# Design review: a minibinder for a Flavobacterium lipocalin-like protein

The target was a lipocalin-like domain-containing protein from Flavobacterium.

Target sequence: MKHLLALALAFLCNFAFAQTDTQLRYTSSSRQFFMWNEKTQSYELKDNEEEHSLIDIREQVNKNSGYAVICMTDDGKTRLFHGNITGYTKSENGESTWSLRSKILKSRIVLNVEKKTLTYSYEANDERYMKIFVFKLEFPE

Starting binder: PSVLEEILEYIEKNEDLKDEFISYIKYAISALDISKSNNSSKKKIKEVIQILQKELFDFFLEVLELINQ

Predicted starting complex, target first:
């Protein structure tokens, strides 16, 4: 009986997931990491890795809602980033931007199809400057 | 009632916690789906599972702390 409550919650959550309208999926084998440098007043390249990454953007109803997950390998270990989509904009130059929020992070994803890059930037609730990953995307032909 | 049942009942009654739990489930399903779908190693899939298990455990501990305050 008591395990039935847990199963009922899992079932209801699965039912809600069936309403995802659009899935965008990207892979990358190369990324750069940037952090703010106070002395130069600019973002400085801190790391350049040839590691595999997976990016999943699931839009619900419209582009202003849904969620995103980034799964990457960092120094031989798996890292996961995620957030709920809270907003979407598309610039005049064709860049798509999703604003993301999780409990501990504010973040955003910027997709530039022409340059084949996906930029993930994030900051914790009490941080001032963002940390930035730039992924070089692989497009299937 | 078990500790797990008490945690789940508390989550169900608190709209913010319920929303957080639903968001975790969506995230967990997506993370597992993409890790399995891209020819990932069994090691990578195991690491994803371990991350998700720890995050779920930490969420349940947070709820338990709220119950006991």
């Amino acid at each position: 009986m008591k395990h039935l409550l847990a199963l009922a919650l899992a079932f209801l959550c699965n039912f809600a997931f069936a309403q995802t309208d659009t899935q965008l999926r990207y892979t990358s084998s190369s990324r750069q990491f940037f952090m703010w440098n106070e002395k130069t007043q600019s973002y400085e390249l801190k790391d350049n890795e040839e590691e595999h990454s997976l990016i999943d953007i699931r839009e619900q109803v419209n582009k202003n809602s849904g969620y995103a997950v980034i799964c990457m390998t960092d120094d031989g270990k798996t890292r996961l980033f995620h957030g709920n989509i809270t907003g979407y904009t598309k610039s005049e130059n064709g860049e798509s931007t999703w604003s993301l929020r999780s409990k501990i992070l504010k973040s955003r994803i910027v997709l530039n199809v022409e340059k084949k890059t996906l930029t993930y930037s994030y900051e914790a609730n009490d941080e001032r400057y963002m940390k930035i990953f730039v992924f070089k995307l692989e497009f299937p032909e | 009632p078990s500790v797990l049942e008490e945690i789940l009942e508390y989550i169900e009654k608190n709209e913010d916690l319920k929303d957080e739990f639903i968001s975790y489930i969506k995230y967990a399903i997506s993370a597992l789906d993409i890790s399995k779908s891209n020819n990932s190693s069994k090691k990578k899939i195991k690491e994803v599972i371990q991350i998700l298990q720890k995050e779920l455990f930490d969420f349940f501990l947070e709820v338990l702390e709220l119950i006991n305050q």

All structures and mutation effects were computed predictions, not measurements.

1. The first mutant was Y27H/V48F. In the starting binder, Y27 on helix 2 lay against target V69, L80 and H82, while V48 on helix 3 grazed target C71, T78 and L80. The predicted consequence was greatly weakened binding, and the starting design remained the parent. The mutant could not be placed reliably on the target. Losing nonpolar surface at 27 or crowding at 48 may have been responsible.

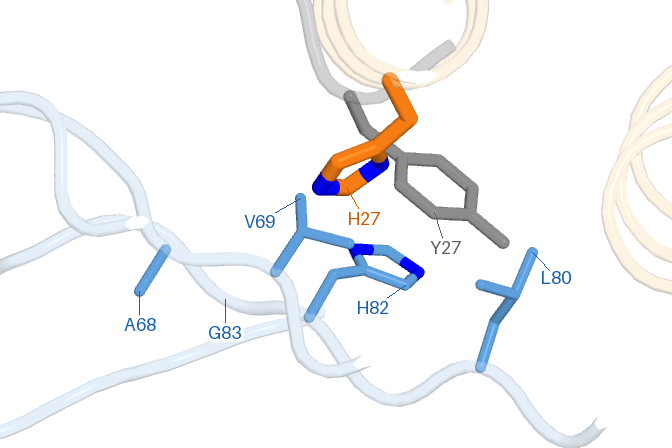
Y27H laid onto the parent's pose near target V69, L80 and H82, with the old side chain gray, the new one orange and target residues blue. In every panel, a dashed line is a polar contact in that particular model; the discussion ignores those that don't recur across predictions.

2. D33A removed a helix 2 carboxylate that formed salt bridges with target R25 and R58. In the model, it left the binder no better or worse at binding, and it was not kept. A33 only brushed R25, but binder I25 gained packing against target L12, and binder I34 against R25. These contacts may have offset the lost charge pairs.

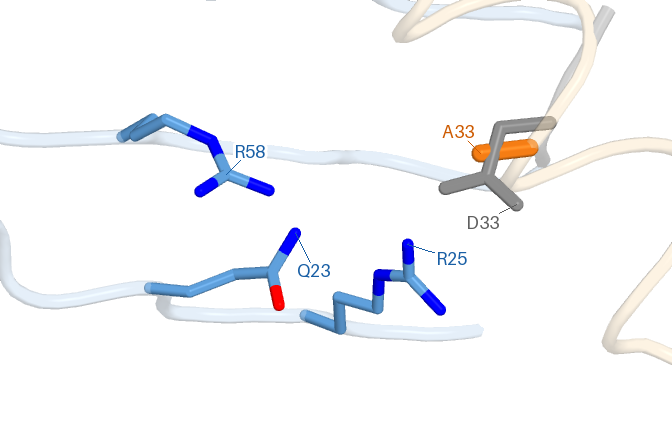
D33A with target Q23, R25 and R58.

3. P1S changed the binder's first residue, in a loop with no stable target contact. The prediction marked it as affinity-enhancing, and the mutant became the parent. S1 made no lasting contact either, and binder I34 lost its packing against target V69, so the contacts did not explain the gain.

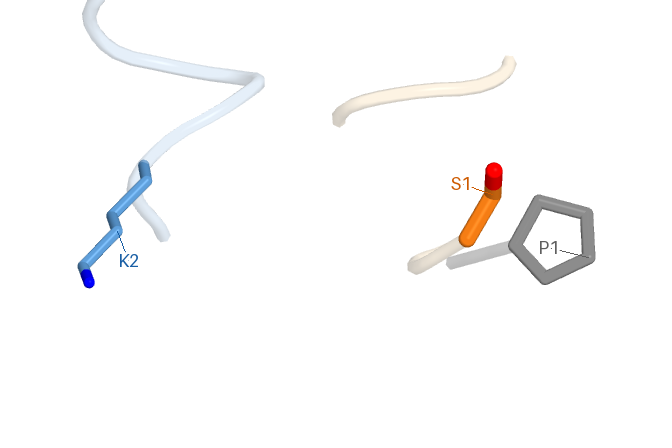
P1S with target K2.

4. K18Y/E62K altered K18 on helix 2, which had no regular target partner, and E62 on helix 3, which formed a salt bridge with target K103. With this pair, the binder was predicted to bind far less tightly, and the parent stayed. No dependable bound structure emerged. Charge reversal at 62 would set one lysine against another, a plausible cause, although K18Y was never tested alone.

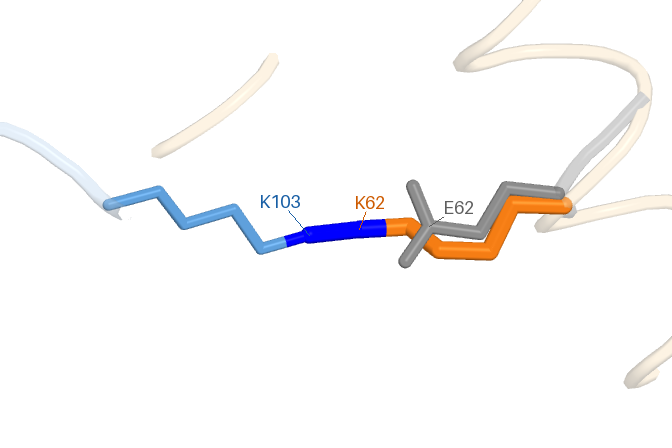
E62K with target K103.

5. S23N/I34V changed two helix 2 residues: S23 hydrogen-bonded to target N84, and I34 rested on target L54 and D56. As a result, much predicted affinity was lost, and both mutations were dropped. N23 scarcely met N84, and binder S37 lost its hydrogen bond to target R25. V34 kept both partners and added target C71, while binder V48 gained target L80. The lost hydrogen bonds may have outweighed the added packing.

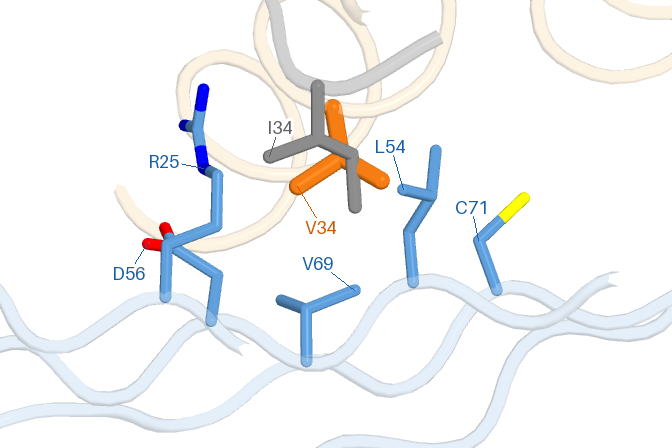
I34V with target R25, L54, D56, V69 and C71.

6. I22V/E62H shortened I22 on helix 2, which had no consistent target contact, and replaced the glutamate paired with target K103. Carrying these mutations, the modelled complex appeared less stable than the parent's, and neither was kept. V22 reached target F11, but H62 only skimmed K103 and binder I34 lost target L54. Both replacements of E62 thus pointed to a useful salt bridge, though each came with a second mutation.

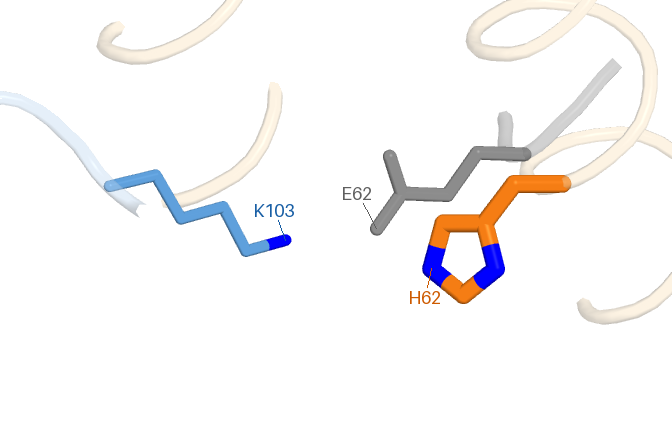
E62H with target K103.

7. N38A trimmed a helix 2 residue that leaned on target L54. The predicted consequence was preserved binding, and the parent was retained. A38 still met L54, and binder I34 regained target V69. A methyl group apparently supplied enough packing here without the amide.

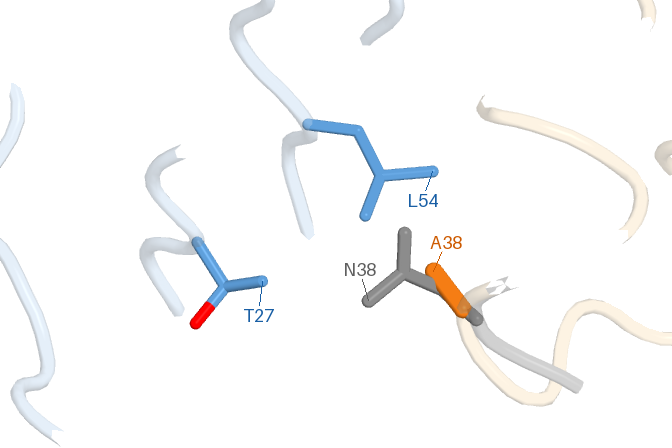
N38A with target T27 and L54.

8. N38Q/E47D lengthened the residue beside target L54 and shortened E47 on helix 3, which packed against target T78 and hydrogen-bonded to its backbone and side chain. In the model, the pair left the binder worse at binding and was discarded. Q38 had no persistent contact, and D47 held on to T78 but lost the backbone bond. Binder I34 regained target V69. Side-chain length probably mattered at one or both sites, since the functional groups were unchanged.

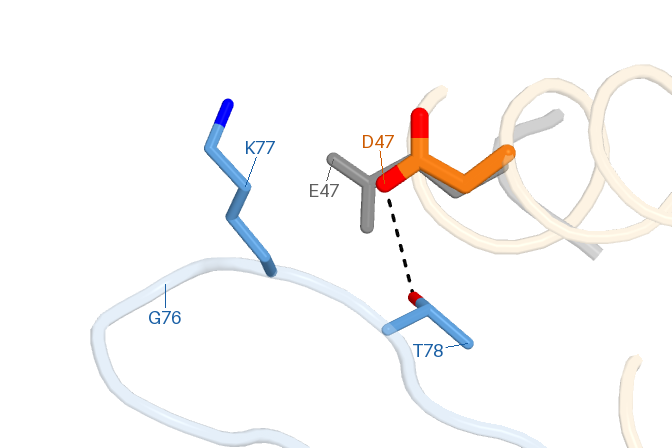
E47D with target G76, K77 and T78.

9. F21H replaced a helix 2 phenylalanine that had no sustained target contact in the parent. It was predicted to be strongly affinity-reducing and was not adopted. The mutant's placement was too uncertain for contacts to explain the loss. The more polar ring may have disturbed the binder's own hydrophobic packing.

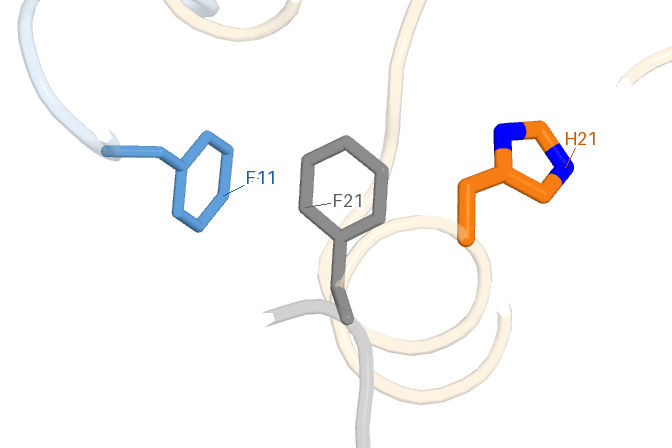
F21H laid onto the parent's pose, with target F11.

10. L8F enlarged a helix 1 residue with no regular target partner. With it, the binder was expected to bind less tightly, so leucine stayed. F8 gained packing against target L4 and L7, which did not account for the decline. The larger ring might have fitted poorly among the binder's helices.

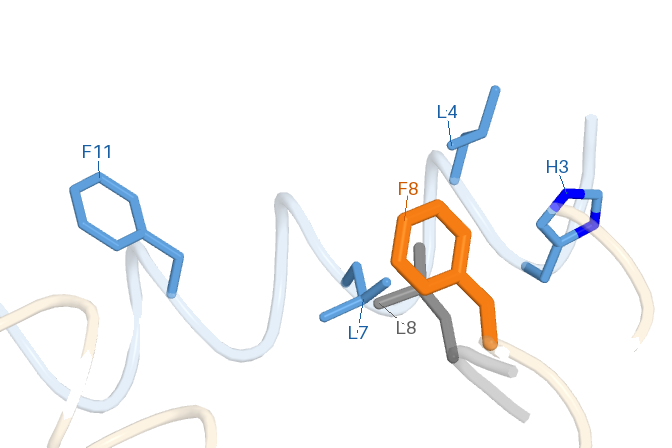
L8F with target H3, L4, L7 and F11.

11. K44D reversed the charge of a helix 3 residue that hydrogen-bonded to target T73. As a result, predicted affinity was lost, and the mutant was set aside. D44 gave up that bond and only grazed target T78. Binder I34 recovered target V69 and binder N38 bonded to target H52, but these gains were apparently insufficient. Aspartate's short reach or negative charge may have suited the site poorly.

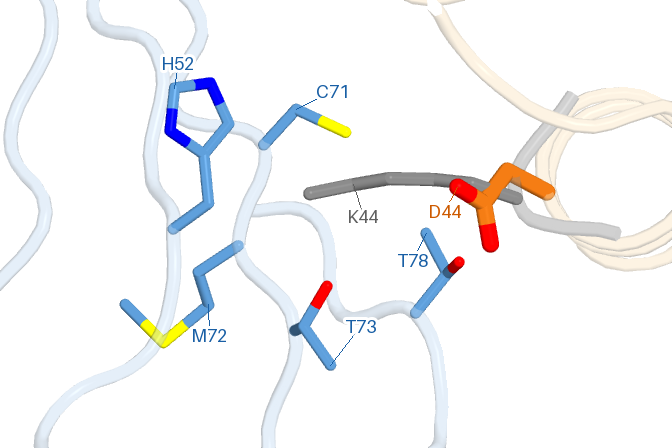
K44D with target H52, C71, T73 and T78.

12. E5I/Y27T changed E5 on helix 1, in glancing contact with target M1, and the tyrosine covering target V69, L80 and H82. Carrying both, the modelled complex appeared about as stable as the parent's, and the parent stayed. I5 had no firm contact and T27 kept only H82, but binder L52 settled against L80 and binder E55 hydrogen-bonded to H82. Helix 3 may have compensated for the missing ring.

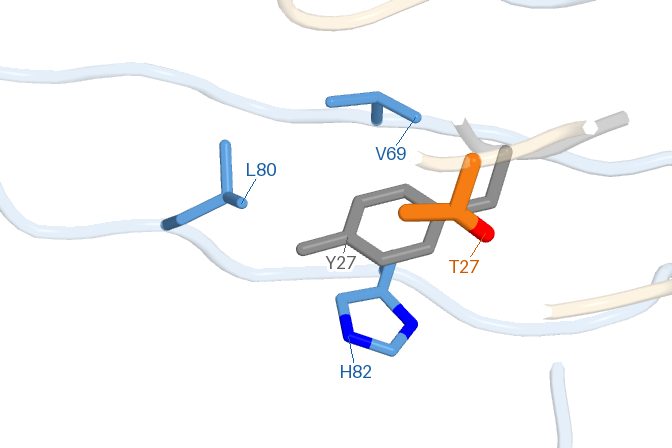
Y27T with target V69, L80 and H82.

13. S35V replaced a helix 2 serine that lightly touched target L54. The prediction classed it as affinity-enhancing, and it joined P1S in the parent. V35 made only marginal contact with target L54 and C71. A nonpolar side chain may have suited the edge of this hydrophobic patch better than a hydroxyl, though the contacts changed little.

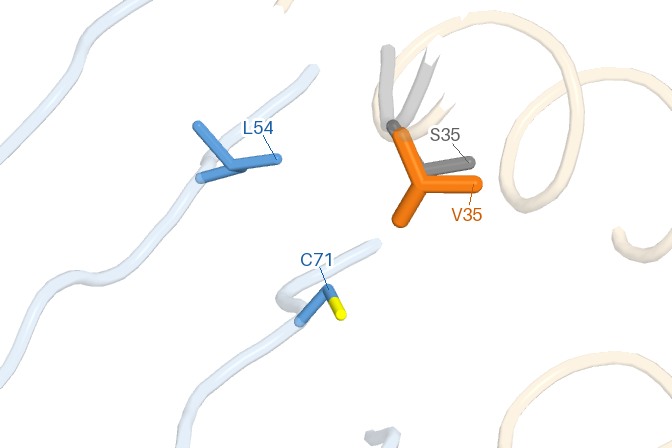
S35V with target L54 and C71.

14. I25K put a charge on helix 2 where isoleucine lay against target L12. With it, the binder was predicted to bind about as tightly, and it was not carried forward. K25 still packed against L12, although binder K26 lost target A16. Lysine's methylene groups probably stood in for the isoleucine.

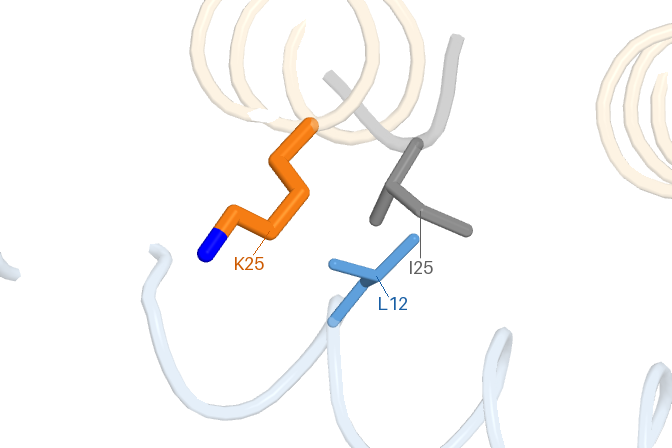
I25K with target L12.

15. I22V/L52P changed two peripheral residues: I22 now brushed target L12 and F15, and L52 on helix 3 brushed target L80. As a result, a large share of predicted affinity was lost, and the parent was kept. No trustworthy binding arrangement was found. Proline lacks the backbone NH needed for helical hydrogen bonding and probably disrupted helix 3, although I22V could have contributed.

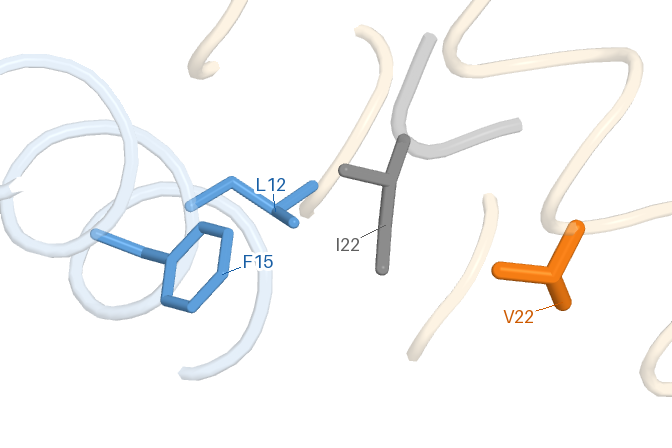
I22V laid onto the parent's pose, with target L12 and F15.

16. I51S placed a small polar residue on helix 3 where isoleucine sat against target T78 and L80. Carrying it, the modelled complex appeared far less stable than the parent's, and it was rejected. S51 hardly reached L80, and binder Y27 lost target V69 and L80, although binder L52 gained L80. This single mutation suggested that I51's nonpolar bulk supported the packing of both helices against the target's strands.

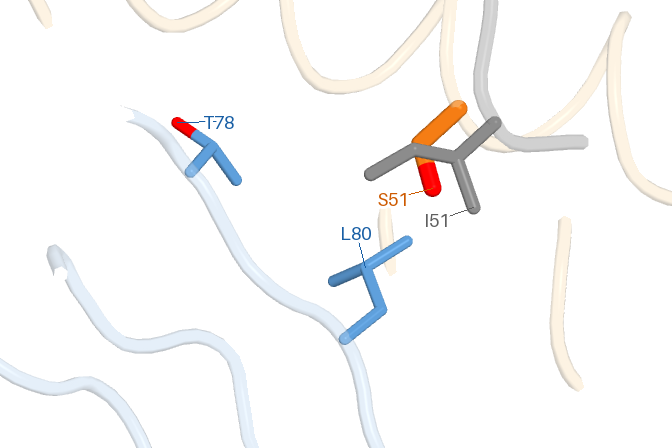
I51S with target T78 and L80.

17. S23K/E47M replaced the serine bonded to target N84 and the glutamate bonded to target T78. The predicted consequence was severely weakened binding, and neither mutation was retained. The mutant had no well-defined position on the target. Methionine could not reproduce the carboxylate's hydrogen bonds, and lysine may have been too long for position 23; either could have caused the loss.

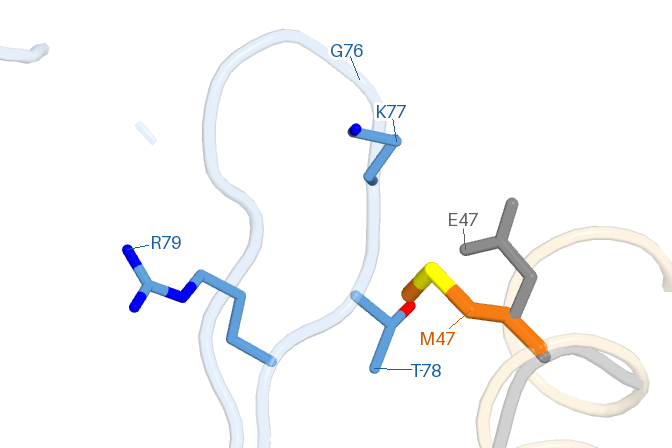
E47M laid onto the parent's pose, with target G76, K77, T78 and R79.

18. Y27L/S37D changed the tyrosine over target V69, L80 and H82, and a helix 2 serine that just reached target R25. In the model, the pair left the binder better at binding, and this mutant became the parent. L27 nestled against target Y67, V69 and H82, while D37 packed against R25 and formed a salt bridge with it. Binder S30 gained target V69. Binder A31 lost target L80, binder D33 its bridge to R25, and binder K44 its bond to target T73. The new charge pair, the leucine's fit or both may have outweighed these losses.

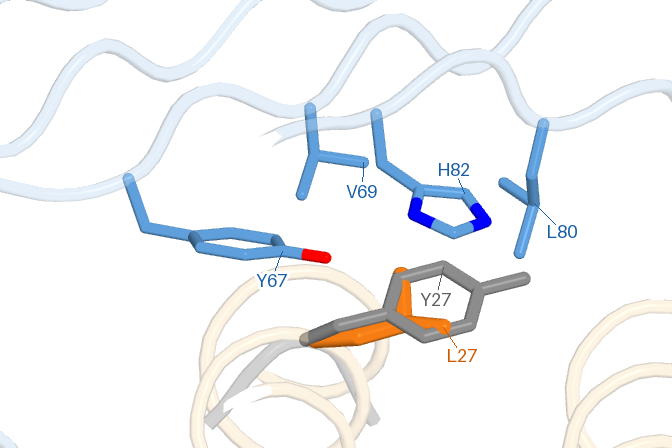
Y27L with target Y67, V69, L80 and H82.

19. I34L/F57E reshaped the residue resting on target L54 and D56, and put a charge at F57 on helix 3, which had no stable target contact. The pair was predicted to be strongly affinity-reducing and was dropped. L34 kept its partners and added target R25, I55 and V69, while E57 found none. Binder A31 and L52 gained target L80, and binder V35 gained target C71, but binder I25 lost target L12, and binder L27 and S30 lost V69. Leucine may have shifted helix 2, or glutamate may have destabilized the binder's fold.

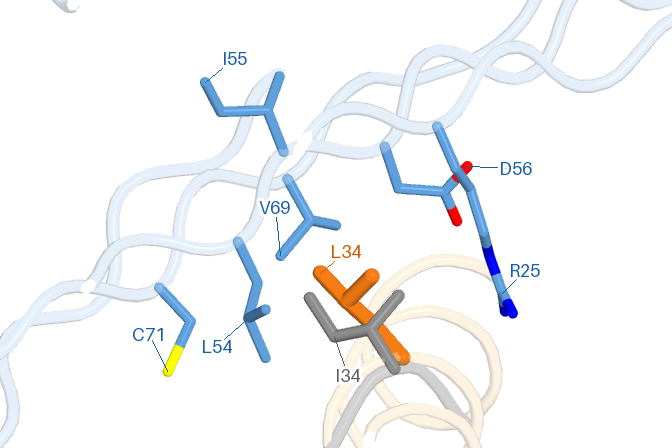
I34L with target R25, L54, I55, D56, V69 and C71.

The best design was mutant 18, carrying P1S/Y27L/S35V/S37D. It was predicted to bind far better than the starting binder, and its interface was modelled with confidence.

Final binder: SSVLEEILEYIEKNEDLKDEFISYIKLAISALDIVKDNNSSKKKIKEVIQILQKELFDFFLEVLELINQ

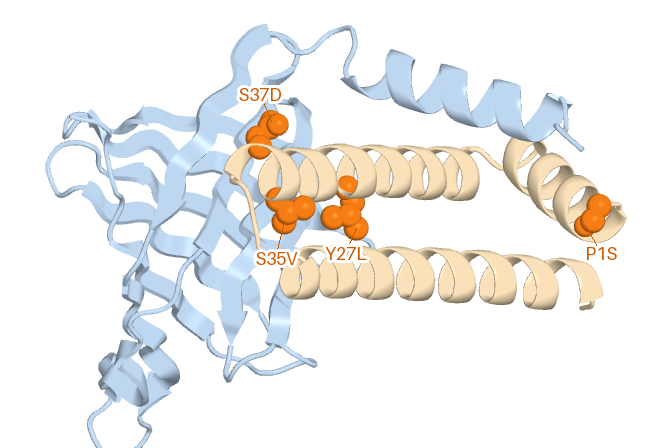
The whole final complex, with the target pale blue, the binder pale orange and the side chains of P1S/Y27L/S35V/S37D as orange spheres.

The predictions favored a binder that laid nonpolar side chains from helices 2 and 3 across the target's strands. The clearest need was hydrophobic bulk at binder position 51, against target T78 and L80. Valine was preferred to serine at 35, near target L54 and C71. Isoleucine remained the best choice at 34, and position 27 did not need an aromatic ring, although both were tested only in paired mutants. In the final complex, binder L4, F21, I25, K26 and I29 also contacted the target's N-terminal helical region.

Around this packing, the favored design had acidic residues facing the target's basic ones: binder D37 with target R25, and binder E20 and E62 with target K103. It also kept the small binder S23 bonded to target N84, and binder E47 long enough to reach the backbone of target T78. Support for positions 23, 37, 47 and 62 came only from paired mutations, and E20 was never varied. Binder positions 25, 33 and 38 each tolerated a substitution, and serine was favored at 1 for no evident reason.

The predictions argued against a small polar residue at binder position 51, histidine at 21, aspartate at 44 and phenylalanine at 8. Less directly, they disfavored a positive charge facing target K103, proline within helix 3 and a charge in place of binder F57. Extra contacts alone were a poor guide, since several mutants gained packing and still lost predicted affinity.